The target is a bacterial PAS domain-containing protein.

Target sequence: MDFLTITQHELDNCDPDALDFGVIRMDRSGVVVFYNVAETRISGLSKSQVEGRAFFSEIGICMHNFMVGHKFEQPGDLDELVDYVLTLRMDPTPVTLRLLRQGDEKYQYLLIQPI

Starting nanobody, numbered sequentially along the chain: EVQLVESGGGVVQPGGSLRLSCAASGFTFSSYVMSWVRQAPGKGPEWVSSISSKGDIILYADSVKGRFTISRDNSKNTLYLQMNSLRPEDTALYYCARDDGGFYSNYFDYSSQGTLVTVSS

Co-folded model of the target and the binder:
Amino acid sequence: MDFLTITQHELDNCDPDALDFGVIRMDRSGVVVFYNVAETRISGLSKSQVEGRAFFSEIGICMHNFMVGHKFEQPGDLDELVDYVLTLRMDPTPVTLRLLRQGDEKYQYLLIQPI
Amino acid sequence: EVQLVESGGGVVQPGGSLRLSCAASGFTFSSYVMSWVRQAPGKGPEWVSSISSKGDIILYADSVKGRFTISRDNSKNTLYLQMNSLRPEDTALYYCARDDGGFYSNYFDYSSQGTLVTVSS
Repeated sequence: MDFLTITQHELDNCDPDALDFGVIRMDRSGVVVFYNVAETRISGLSKSQVEGRAFFSEIGICMHNFMVGHKFEQPGDLDELVDYVLTLRMDPTPVTLRLLRQGDEKYQYLLIQPI
Repeated sequence: EVQLVESGGGVVQPGGSLRLSCAASGFTFSSYVMSWVRQAPGKGPEWVSSISSKGDIILYADSVKGRFTISRDNSKNTLYLQMNSLRPEDTALYYCARDDGGFYSNYFDYSSQGTLVTVSS
């Protein structure tokens, strides 16, 4: 499945560990319900360190801003690509972020593709 | 004013141990991710470890995993680094930093001056 074209329906119904890009599945309040293996390799954090926590206030604090985290706080549909630089362990890592939420579905997604 | 003051550096033999402390003042310590960073002579800074505001999320650089233990005492506004099984390549200036980015981007808005750790016979 392709990072740019995968749908929310496909994400909700697949095993995210089968995808080769980072997947953070959150409930509508921003609590992480699934943190896929590809993302553990990008971030260095384990599933057990992240799942069950509020992502933008506890884990990805740098992204709690108008470009990323605040967009999830707005009502309505969201499908945006954001070019971003993560400074993972003091190593600048350019990524494309995809912010995805459609309809009244119970999950919302942050997808991460290293460039 | 934000202050971070480290202590505990010194000279130690290979295989030895040291414990670094970093006393924080001028901010709500318990609200911040904290990190240890080191800089060996003639090299750039190297991230060592980070610990979440509550102390329940911890990451280590691969080079120190299993030998170093980061911890914090929020009641004393103090960050610690226990360094065991020290090697000559651990010789560096060690400093603590307040990390306003969390675990996805290190953003060190304040850091201490550093304490020298020398591992040599």

All structures and binding effects described here come from computation, not experiment.

The first round tests S52N, at a binder serine with no stable contact with the target. The edit is computed to be favorable, and this variant becomes the parent, the design on which further edits are made. N52 only grazes target R53, and binder F103 stops packing against target I59, so the contacts do not explain the gain.

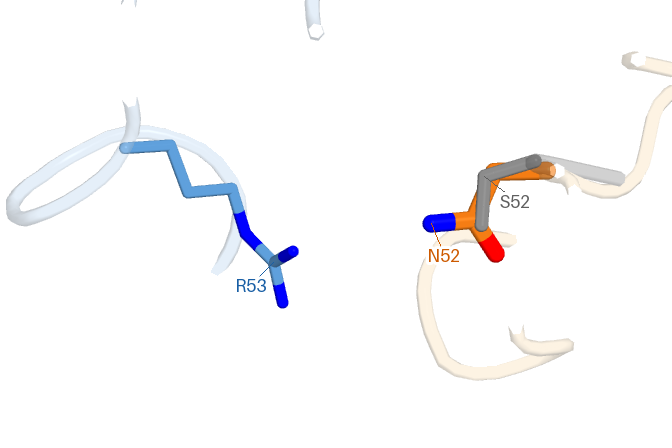
S52N beside target R53, with the old side chain gray, the new one orange and target residues blue. Each close-up shows one of several predicted models, with close polar atoms joined by dashes; only those that persist from model to model count as bonds in the text.

Round two makes L59F, where the leucine rests against target L45. The result is a large predicted loss, and leucine stays. The phenylalanine meets target G44 and R89 instead, which suggests that the ring cannot settle where the smaller, branched side chain fits.

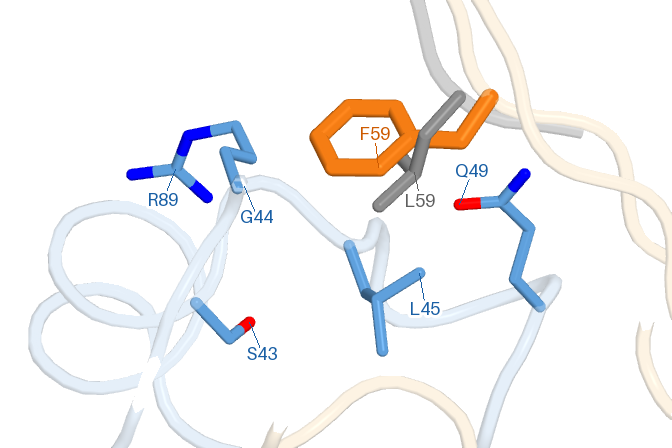
L59F with target S43, G44, L45, Q49 and R89.

In round three, Y104M replaces a tyrosine that hydrogen-bonds to target Y35 and E39, in a pocket lined by E39, S43, F55, I59, G60, M63, L86 and L88. The variant comes out far behind in the prediction. Methionine loses both hydrogen bonds and the packing against E39, L86 and L88, while binder N106 no longer packs against target M90. A flexible, nonpolar chain apparently satisfies only part of this pocket.

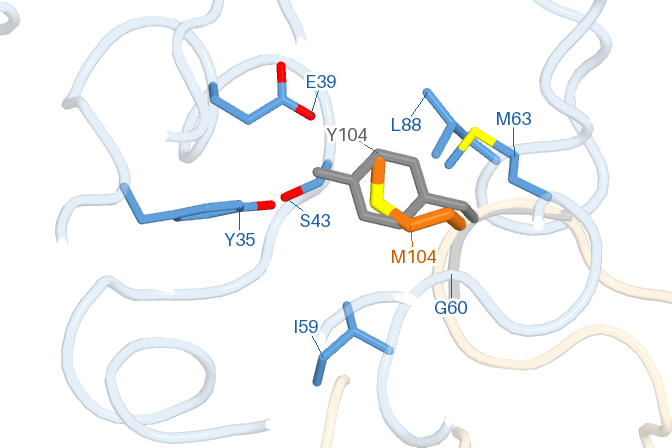
Y104M among target Y35, E39, S43, I59, G60, M63 and L88.

Round four tries I58T, at an isoleucine with a backbone hydrogen bond to target Q49. The prediction is essentially unchanged, and the parent stands. Threonine keeps the bond, as expected of a contact that does not use the side chain.

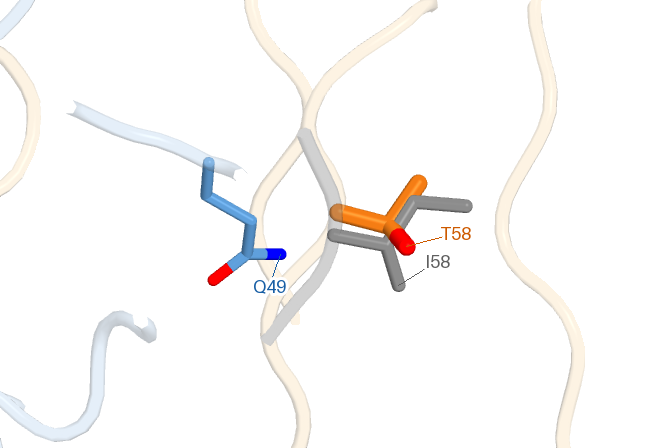
I58T beside target Q49.

Round five, S105G, removes a serine that touches target C62 and hydrogen-bonds to the backbone of T87. It brings a predicted gain and is carried forward. Glycine bonds to T87 backbone to backbone, although binder P45 and N106 lose their packing against target M90. Having no side chain may let the two main chains pair more closely.

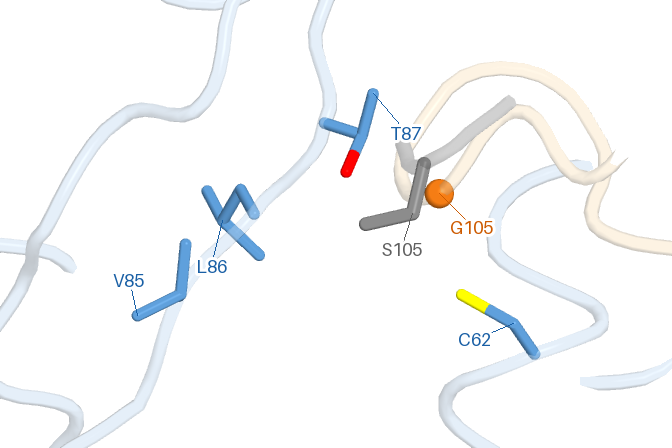
S105G with target C62, V85, L86 and T87.

In round six, S53R changes a binder serine that makes no lasting target contact. The variant comes out ahead in the prediction and becomes the parent. The binder's new R53 hydrogen-bonds to the backbone of target S57, probably because arginine spans a gap that serine cannot.

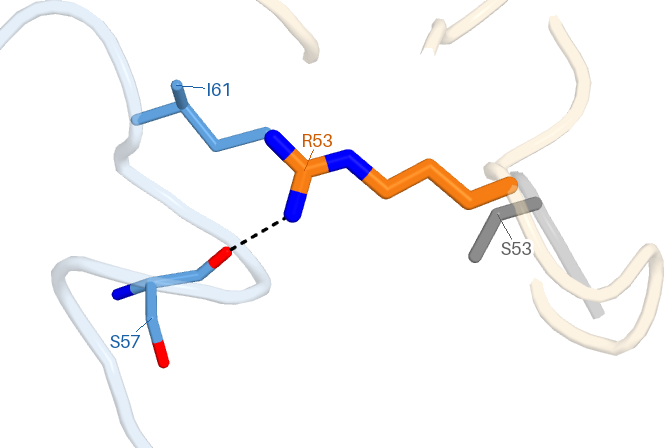
Binder edit S53R with target S57 and I61.

Round seven makes G101A, at a glycine whose backbone pairs with that of target C62. The edit is computed to be unfavorable and is dropped. Alanine keeps that bond, adds one to target I61 and leans on C62. Binder N106 regains packing against target M90 but loses its hydrogen bonds to T87 and R89, so the methyl group may shift the loop at a cost further along.

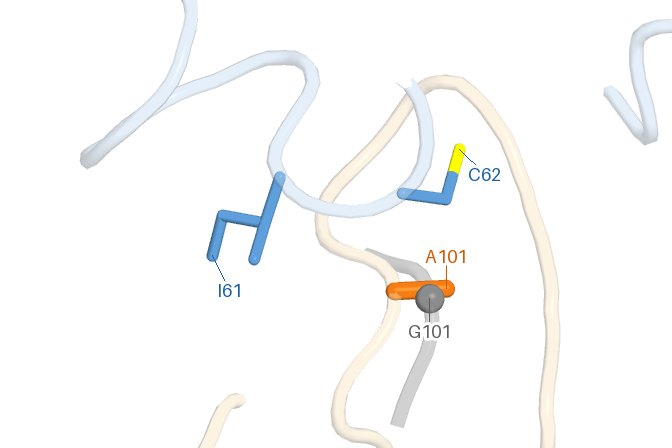
G101A beside target I61 and C62.

Round eight, Y104F, removes the hydroxyl through which the tyrosine bonds to target Y35 and E39. The predicted loss is large. Phenylalanine keeps the pocket packing and the parent's backbone bond to target T87, and even adds packing against I24, Y35 and L45. Elsewhere, binder G101 gains a backbone bond to target I61, and binder L59 loses a contact with target G44. The likeliest cause is the missing hydroxyl, whose bonds extra nonpolar contact does not seem to replace.

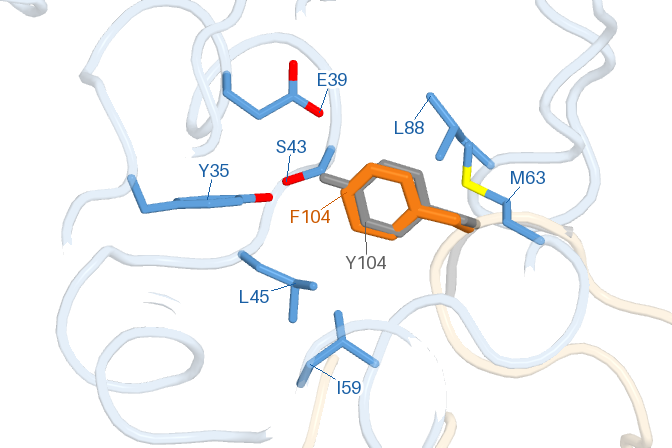
Y104F among target Y35, E39, S43, L45, I59, M63 and L88.

Round nine tests D100W, where the aspartate only brushes target I61. The variant is computed to be about level with the parent and is not kept. Tryptophan makes the same glancing contact, suggesting that this side chain lies mostly outside the interface.

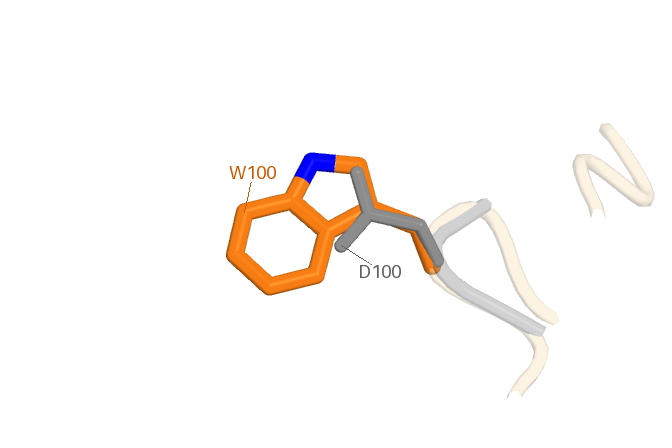
D100W, with no target residue near enough to be drawn.

In round ten, N106P replaces an asparagine that rests against target T87, pairs with its backbone, and hydrogen-bonds to the backbones of R89 and M90. The edit is computed to be strongly unfavorable. Proline retains only the T87 packing. Binder V37 and L59 lose touch with target M90 and G44, respectively, though binder G101 gains a backbone bond to target I61. Proline has neither a backbone NH nor a polar side chain, which probably accounts for the loss.

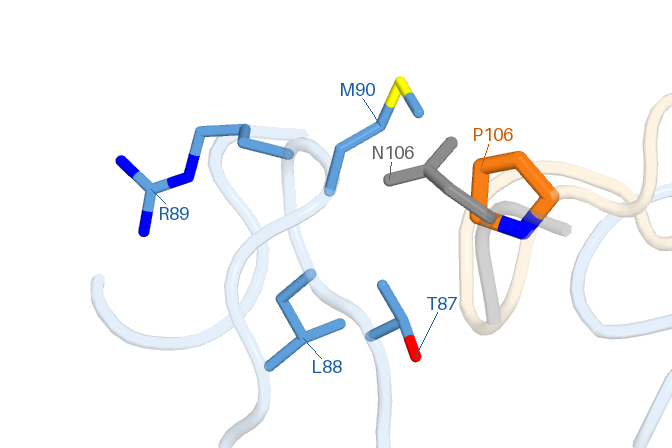
N106P with target T87, L88, R89 and M90.

Round eleven, Y104N, puts a short amide in place of the pocket-filling tyrosine. It falls far behind the parent in the prediction. No reliable bound arrangement emerges, so new contacts cannot be assigned. Asparagine can form hydrogen bonds, but is presumably too short to fill the pocket and reach target Y35 and E39.

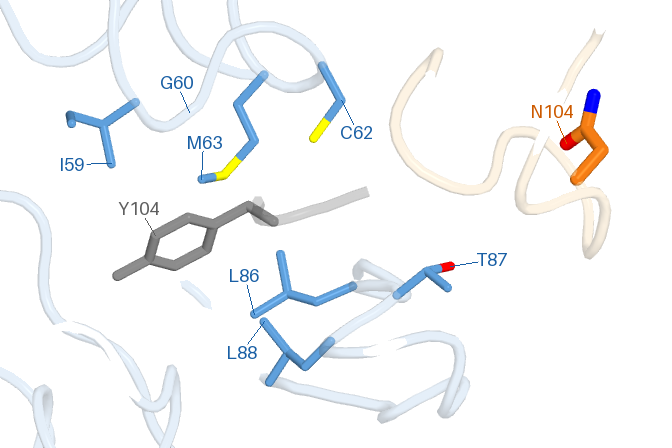
Y104N laid onto the parent's pose, with target I59, G60, C62, M63, L86, T87 and L88.

Round twelve makes V33I, at a valine in faint contact with target I61. The edit is computed to be roughly neutral, and valine stays. Isoleucine also just skims I61, while binder L59 loses contact with target G44. The extra carbon seems to find little to pack against.

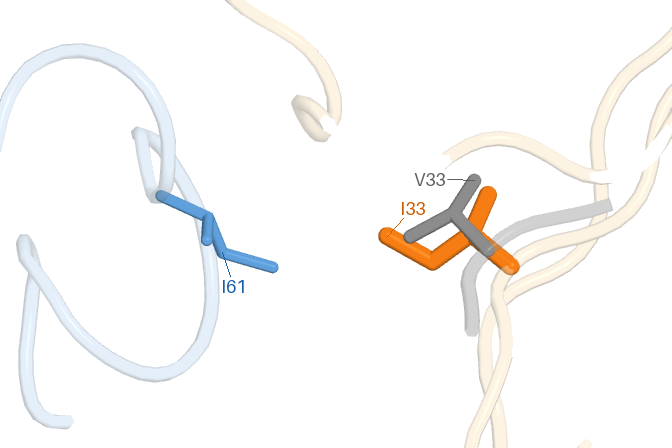
V33I near target I61.

Round thirteen, G101I, returns to the glycine paired with the backbone of target C62. A large predicted loss follows. Isoleucine touches C62 but loses the backbone bond, and binder N106 again gives up its bonds to target T87 and R89. Together with the milder loss for alanine, this suggests that the loop is disturbed more as the side chain grows.

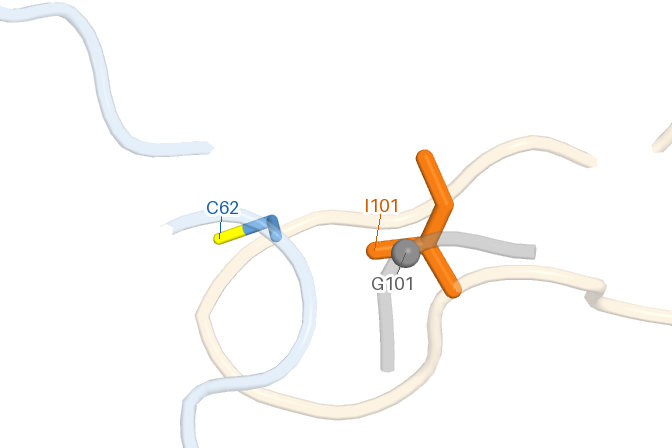
G101I beside target C62.

In round fourteen, Y104E swaps an acid for the tyrosine bonded to target Y35 and E39. It is computed to be highly unfavorable. The model cannot place this binder with confidence. A plausible reason is that glutamate would bury a negative charge near target E39, among largely nonpolar residues.

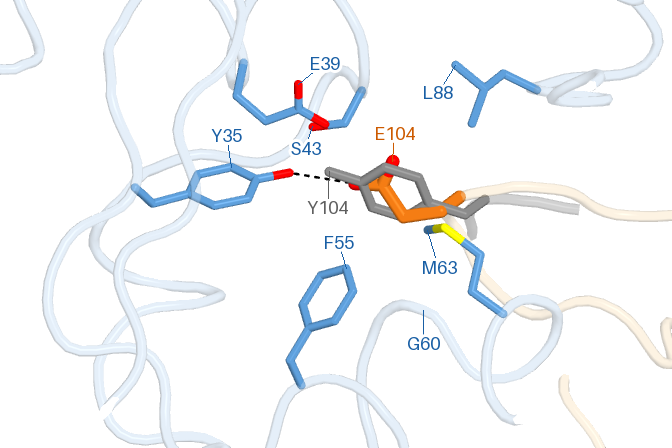
Y104E with target Y35, E39, S43, F55, G60, M63 and L88.

Round fifteen tries Y104H, exchanging the same tyrosine in the target's pocket for a smaller, polar ring. The variant comes out far behind in the prediction, and its position on the target is uncertain. Histidine is aromatic and can hydrogen-bond, but probably lacks the reach of the tyrosine hydroxyl.

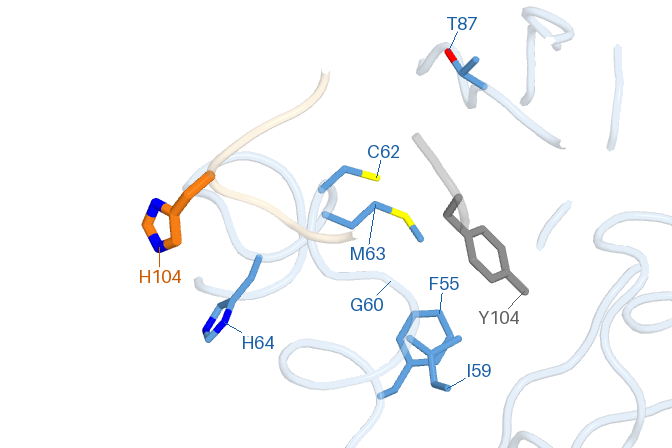
Y104H laid onto the parent's pose, with target F55, I59, G60, C62, M63, H64 and T87.

Round sixteen makes G105K, at the glycine paired with the backbone of target T87. The result is a large predicted loss, and the parent stands. There is no dependable model of this complex, but a long, charged side chain likely crowds a spot where glycine is preferred even to serine.

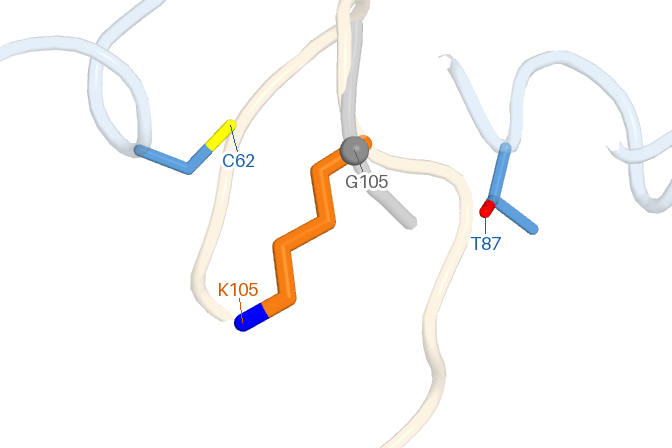
G105K with target C62 and T87.

The best design of the series carries S52N, S53R and S105G. It comes out far ahead of the start in the prediction, and its interface is modelled with confidence.

Final sequence: EVQLVESGGGVVQPGGSLRLSCAASGFTFSSYVMSWVRQAPGKGPEWVSSINRKGDIILYADSVKGRFTISRDNSKNTLYLQMNSLRPEDTALYYCARDDGGFYGNYFDYSSQGTLVTVSS

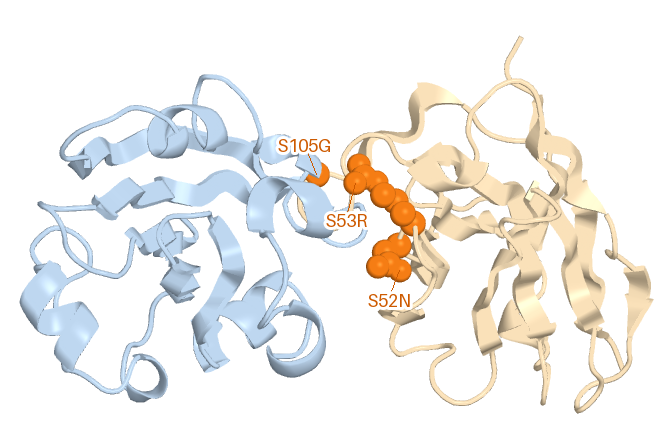
The whole final complex, with the target pale blue, the binder pale orange and the side chains that differ from the start as orange spheres.

The predictions favor a binder built around Y104, whose ring fills the target's pocket while its hydroxyl bonds to Y35 and E39. Methionine, phenylalanine, asparagine, glutamate and histidine all fall far short there. Around it, they favor a loop that can bond to the target's backbone: glycine at 101 against C62, glycine at 105 against T87, and asparagine at 106 against T87, R89 and M90. Added bulk at 101 or 105 and proline at 106 are best avoided.

Outside that loop, the predictions prefer leucine to phenylalanine at 59, against target G44 and L45. They also favor arginine at 53, reaching the backbone of target S57, and asparagine at 52, for reasons that remain unclear. The edits tried at binder positions 33, 58 and 100 make little computed difference. Other modelled contacts are untested by edits: binder V37, W47 and F108 surround target M90, binder F103 rests on target L45, and target R53 forms a salt bridge with binder D56 and packs against binder I57.